Q: The target is a thioredoxin-like fold domain-containing protein from Breznakiellaceae: MHSIEIYGYGDQEICSGCEGHCGDCAPGAKKATRLLVSEFESLISKTDFSGDVRFYEATEENLRRNEDVRKILTMADLAPAIVLDGKLLFLGGFSPEGLVEEVKKRI

The starting minibinder is: SPAFERFYRRFGGWLRYRYERLQRRSLEELIEILEILLNHKDYISDEQVDDMIEILRELIREKRAAQ

Modelled complex:
């Protein structure tokens, strides 16, 4: 059983086709983080992944769950942060397909 | 600065706003962020993390030189 936690701001638009690179993405390439999380959940559910996927809005309450994530998000503004089995896997953005690939490499 | 130009070239300017936000952080904050990334670097998936570490080191050097 594995655990994937995604911390971020659900309404924050990030570049889906740029692997978290914003600013140079084509118009319409940005998607809300909540949409990318939903797409990731759909993709990972079609794999042999066994575990939980949770999105945590980066509220003060939720950030108490992980101090390193709290510092990264609040001081470095590197949302979203993806944590796999308690270890920091991704920062600053993701494509749903790319995240599935990286999760598979770790399990 | 040299760190910003390298960051810009590597990411085509799309992380420009994030670099500018890092520049506004205090020396102490930058060191904390760097320490977190170094503690996790063997697990974090992305060559971009190595670039971020390099840029944090450069920003720290610049802030120390400006004191």

How does it sit?

A: Its third helix lies against target Asp68, Lys71, Ile72 and Met75, and the following loop meets the target strand around Leu89. Its second helix reaches target Ala76 and Asp77. All structures and binding effects here are computed, not measured.

Q: Is the effect of the binder mutations Trp14Phe/Tyr43Ser on affinity positive, negative or null?

A: Positive, as predicted, so this mutant becomes the parent. Ser43 gives up tyrosine's packing against target Leu84, Leu89 and Arg106 but hydrogen-bonds to the target's Leu88 backbone, as binder Ile44 now does too. A smaller side chain may let the loop settle against the strand. Phe14, which only grazes the target, could also contribute.

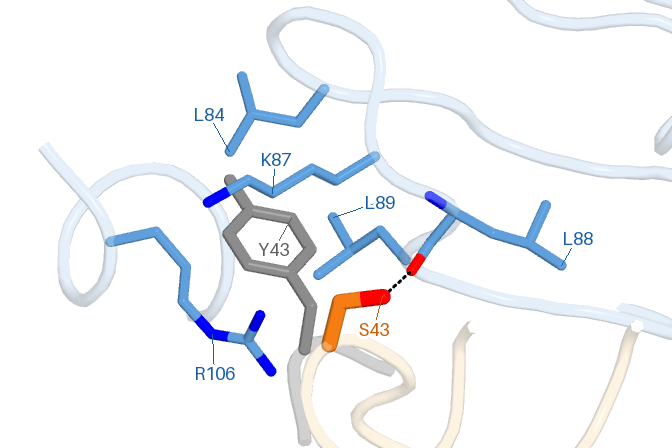
Tyr43Ser beside target Lys87, Leu88 and Arg106, with the old side chain gray, the new one orange and target residues blue. Each close-up shows one of several predicted models, with close polar atoms joined by dashes; the text counts only contacts that most of the models share.

Q: Would you keep Tyr17Arg/Asp46Asn or drop it?

A: Keep it; predicted binding improves. Neither original residue has a steady contact. Arg17 forms a salt bridge with target Asp77, a plausible source of the gain, while Asn46 removes a negative charge without yet making a lasting contact.

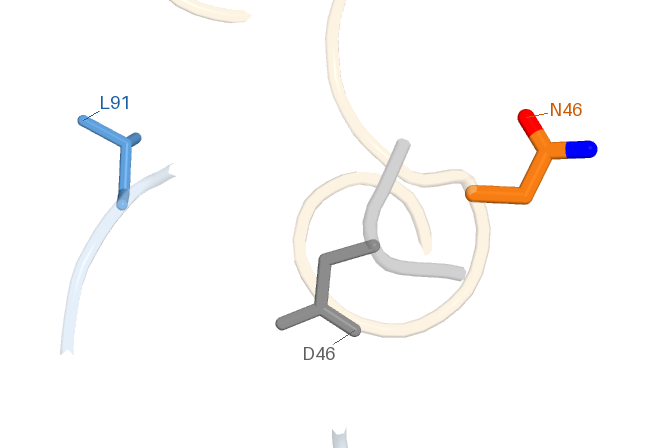
Asp46Asn near target Leu91.

Q: With Ser45Ala, is binding tightened or loosened?

A: Tightened, by the look of the model, and it carries forward. Ala45 preserves the backbone hydrogen bond to target Leu89 and adds packing against target Phe90 and Glu102. A methyl group probably suits the neighboring aromatic ring better than a hydroxyl does.

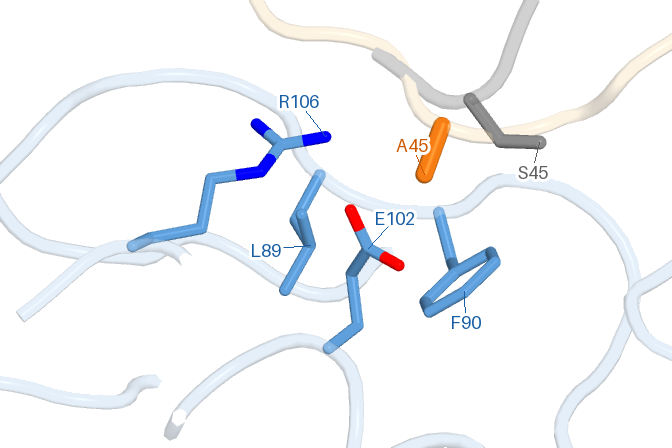
Ser45Ala with target Leu89, Phe90 and Glu102.

Q: Does Leu22Asn/Glu29Lys damage the interface?

A: Yes, predicted binding suffers badly. Leu22 rests against target Ala76, whereas polar Asn22 merely brushes target Met75. Lys29 still touches that methionine, with its charge reversed. Losing leucine's nonpolar fit is a likely cost, though the two mutations aren't separated.

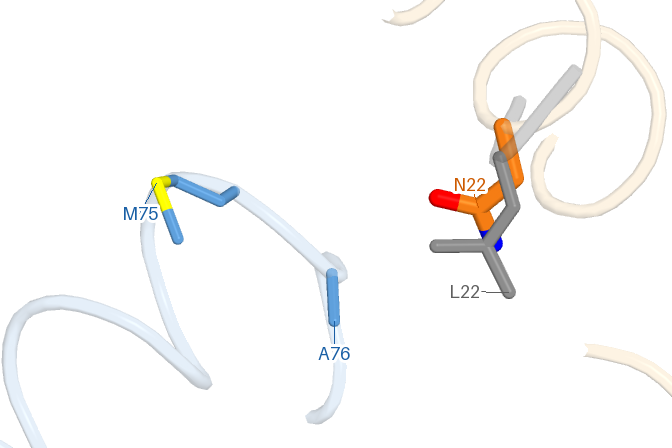
Leu22Asn near target Met75 and Ala76.

Q: Would Arg21Val/Lys41Arg be preferred over the parent?

A: Yes, it is predicted to bind better and takes over. Val21 trades a salt bridge with target Asp77 for packing against both that residue and target Ala76. Binder Arg18 gains contacts with target Ala76 and Leu78. With Arg17 already present, another arginine at 21 may be unnecessary. Position 41 makes no steady contact either way.

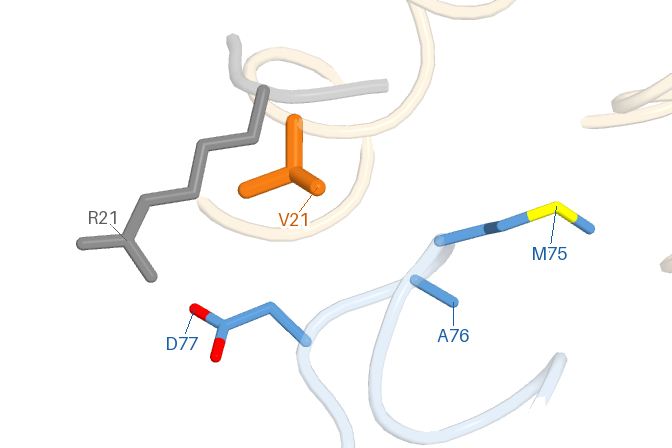
Arg21Val with target Ala76 and Asp77.

Q: After Glu29Arg/Asn46Glu, does the binder attach better?

A: No, it is expected to attach less well. In this parent, Asn46 hydrogen-bonds to target His21 and the Leu91 backbone and lies against target Phe90. Glu46 loses all of that, perhaps because a carboxylate cannot donate hydrogen bonds as an amide can. Arg29 stays on target Met75, though its charge may also matter.

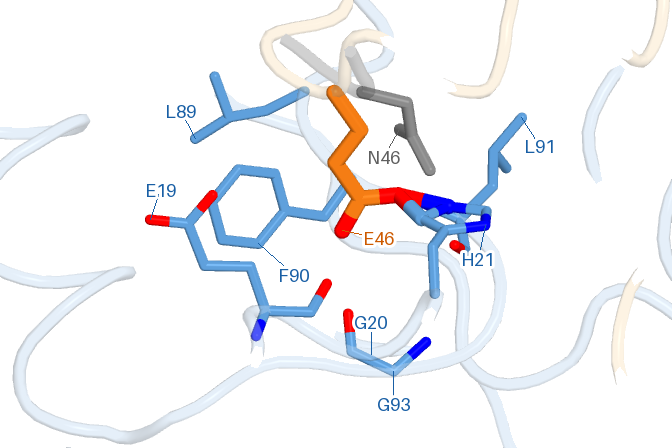
Asn46Glu near target His21, Phe90 and Leu91.

Q: What effect does Gly13Ala/His40Asn have on affinity?

A: Essentially none is predicted, so the parent stays. Ala13 adds a backbone hydrogen bond to target Gly23. Asn40 retains histidine's contacts with target Leu88 but loses those with target Asp68 and Lys87. Gains and losses may cancel.

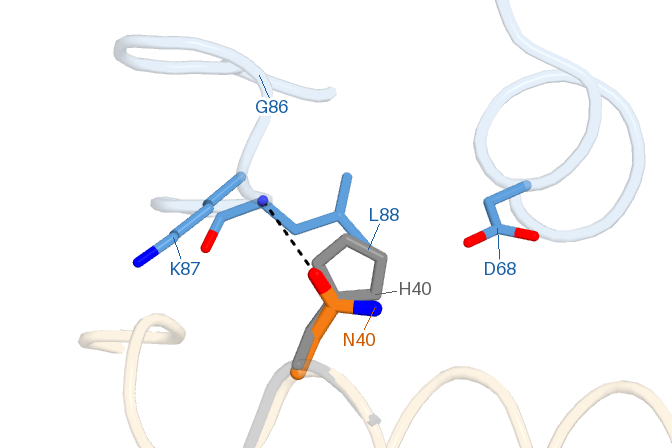
His40Asn with target Asp68, Lys87 and Leu88.

Q: Keep or drop Arg25Met/Ile44Met?

A: Drop it; modelled binding suffers. Met25 touches target Ala76 as well as Met75, but binder Leu22 loses its hold on that alanine. Met44 reaches target Leu91 while giving up the backbone hydrogen bond to target Leu88. The new contacts seem not to repay what they displace.

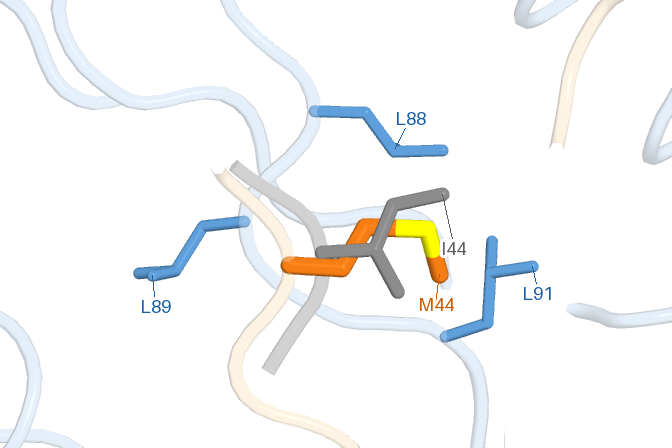
Ile44Met with target Leu88 and Leu91.

Q: Does Gly13Ala/Glu32Gln tighten or loosen binding?

A: Seemingly neither, in the prediction, and the parent stands. Ala13 again bonds to the backbone of target Gly23. Gln32 still leans on target Lys71 without glutamate's salt bridge, so that charge pair may be dispensable.

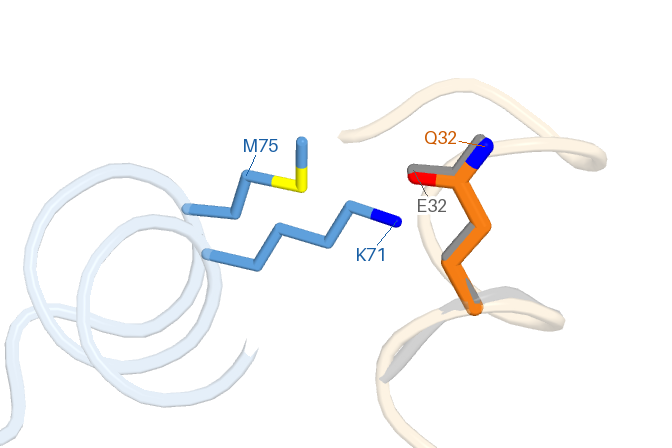
Glu32Gln near target Lys71 and Met75.

Q: Does Gly13Ala/Arg18Leu harm the interface?

A: No, binding is predicted to benefit, and this is the new parent. Leu18 keeps the packing on target Leu78 while shedding arginine's polar bonds to target Ala76 and Asp77. Binder Arg17 picks up a hydrogen bond to the Asp77 backbone. Ala13 only skims target Gly23 and Asp24, and its earlier pairings were neutral, which suggests, without proving, that the leucine pairing matters more.

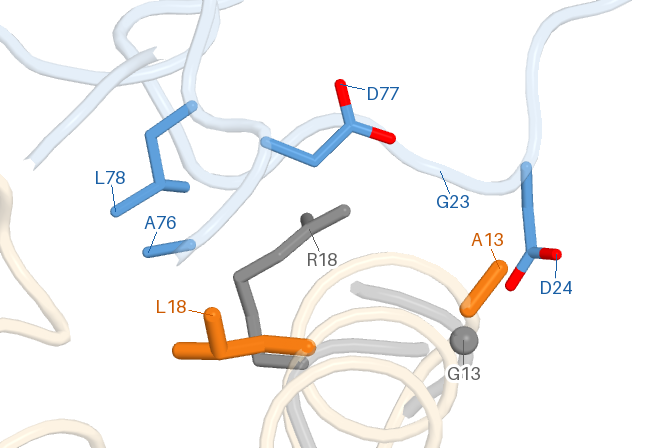
Arg18Leu and Gly13Ala with target Gly23, Asp24, Asp77 and Leu78.

Q: Would Leu22Tyr/Met52Phe be preferred for engaging the target?

A: No, the parent binds far better in the model. Tyr22 stays on target Ala76 and adds a hydrogen bond to its backbone, and Phe52 meets target Leu78, which methionine hardly reached. But binder Arg17 loses both its bonds to target Asp77, and binder Phe14 leaves Leu78. The two rings may crowd this loop.

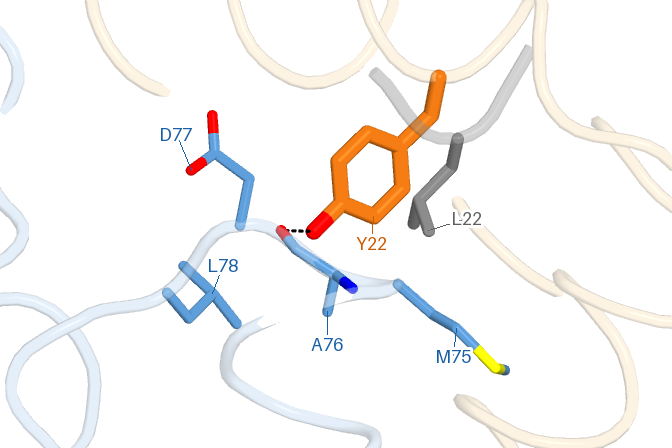
Leu22Tyr near target Ala76, Asp77 and Leu78.

Q: Does the binder attach better after Ala13Leu/Ile33Val?

A: No, about as before by prediction, so neither is kept. Leu13 settles against target Gly23 and Asp24, while the shorter Val33 keeps target Met75 but loses Lys71 and Ile72. One change may offset the other.

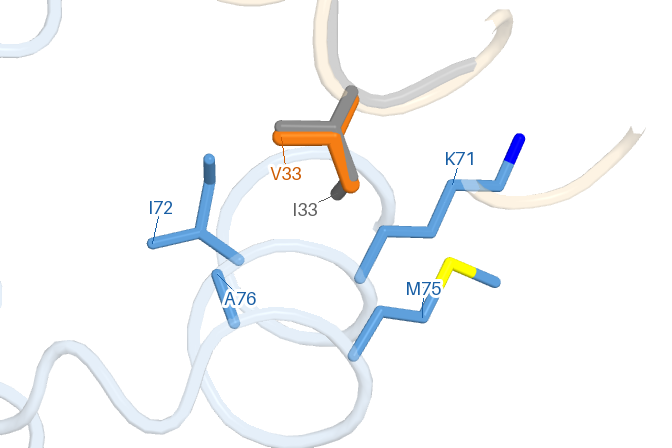
Ile33Val with target Lys71, Ile72 and Met75.

Q: Is Gln23Arg/Glu32Gln positive, negative or null for affinity?

A: Null, as computed, leaving the parent in place. Binder position 23 has no steady contact in either form. Gln32 replaces the salt bridge to target Lys71 with a hydrogen bond, again suggesting the charge is optional.

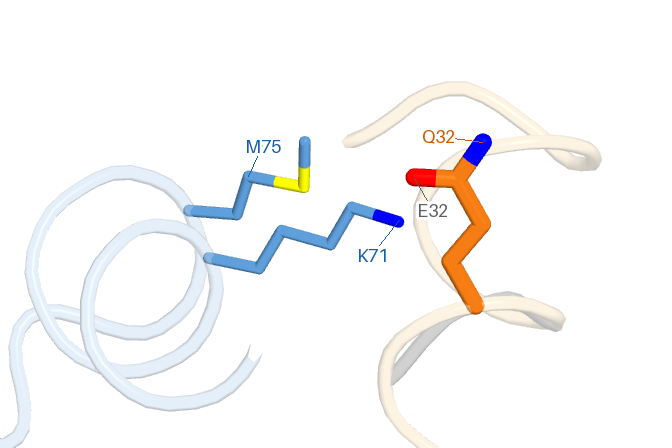
Glu32Gln beside target Lys71.

Q: Would you keep Leu18Arg/Ser43Tyr?

A: Drop it; predicted binding weakens. Both starting residues return. Arg18 regains its salt bridge with target Asp77, but binder Arg17 loses its bond to that residue's backbone. Tyr43 spreads across the target again, while binder positions 43 and 44 lose their hydrogen bonds to target Leu88. Those backbone bonds may be worth more than the added packing.

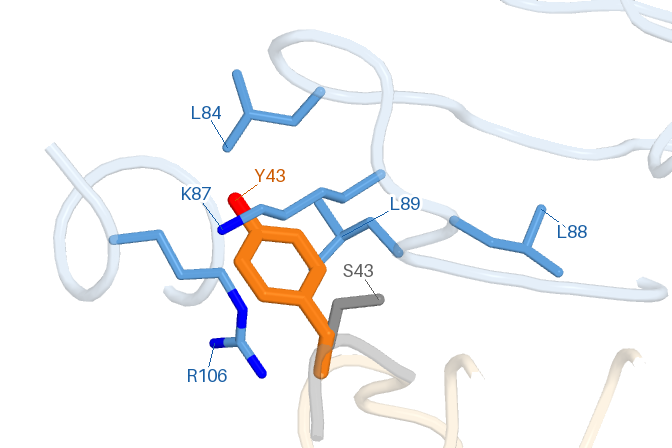
Ser43Tyr with target Leu84, Lys87, Leu88, Leu89 and Arg106.

Q: Is binding tighter or looser with Arg25Trp?

A: Looser, going by the model, so it is discarded. Trp25 stays against target Met75 and hydrogen-bonds to its backbone. However, binder Ile33 loses target Lys71 and Ile72, and binder Arg17 loses its backbone bond to target Asp77. The rigid ring may nudge both helices out of position.

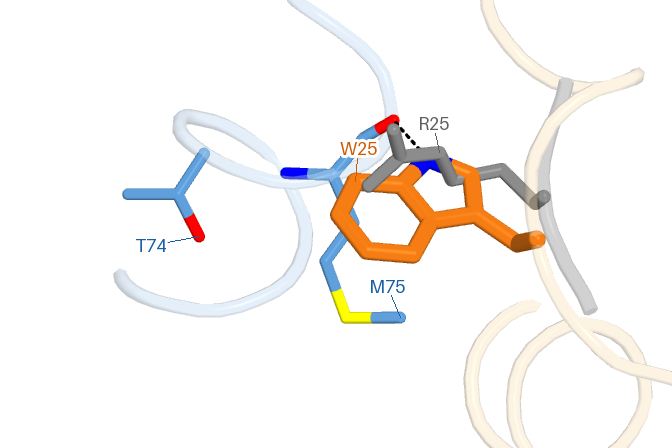
Arg25Trp near target Thr74 and Met75.

Q: Does Ile33Leu/Gln48Ser damage the interface?

A: No, binding is expected to hold, without a gain that would displace the parent. Leu33 keeps isoleucine's contacts and adds target Ala76, while Ser48 touches target Gly20 instead of His21. Both positions appear tolerant.

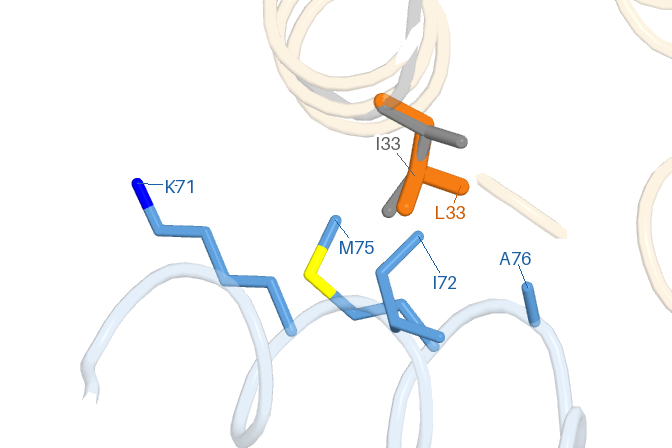
Ile33Leu with target Lys71, Ile72, Met75 and Ala76.

Q: Which design comes out best overall?

A: The parent established by Gly13Ala/Arg18Leu, predicted to bind far better than the start, with a confidently modelled interface. It carries Gly13Ala/Trp14Phe/Tyr17Arg/Arg18Leu/Arg21Val/Lys41Arg/Tyr43Ser/Ser45Ala/Asp46Asn and reads: SPAFERFYRRFGAFLRRLYEVLQRRSLEELIEILEILLNHRDSIANEQVDDMIEILRELIREKRAAQ

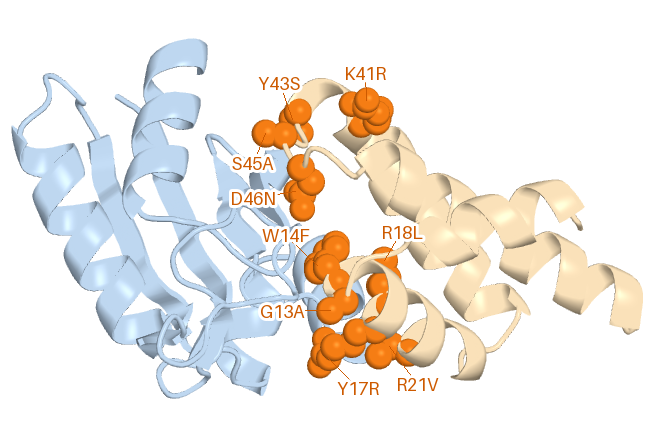
The final complex, with the target pale blue, the binder pale orange and side chains that differ from the start as orange spheres.

Q: What does this target want from a binder?

A: Around target Ala76, Asp77 and Leu78, the predictions favor one arginine, at binder position 17, among nonpolar Phe14, Leu18, Val21 and Leu22. Against the target helix, they favor aliphatic side chains at binder 33 and 36, with Arg25 and Glu29 retained beside target Met75. Along the target strand from Leu88 to Leu91, they favor hydrogen bonds to the backbone, supplied by small Ser43 and Ala45, branched Ile44 and neutral Asn46. Binder positions 13, 32, 40 and 48 look more forgiving.

The predictions disfavor tryptophan at binder 25. On the less certain evidence of paired mutations, they also argue against asparagine or tyrosine at 22, positive charge at 29, methionine at 25 or 44, an acid at 46, phenylalanine at 52, and restoring Arg18 and Tyr43. Above all, avoid added bulk that displaces the bonds to target Asp77 and Leu88.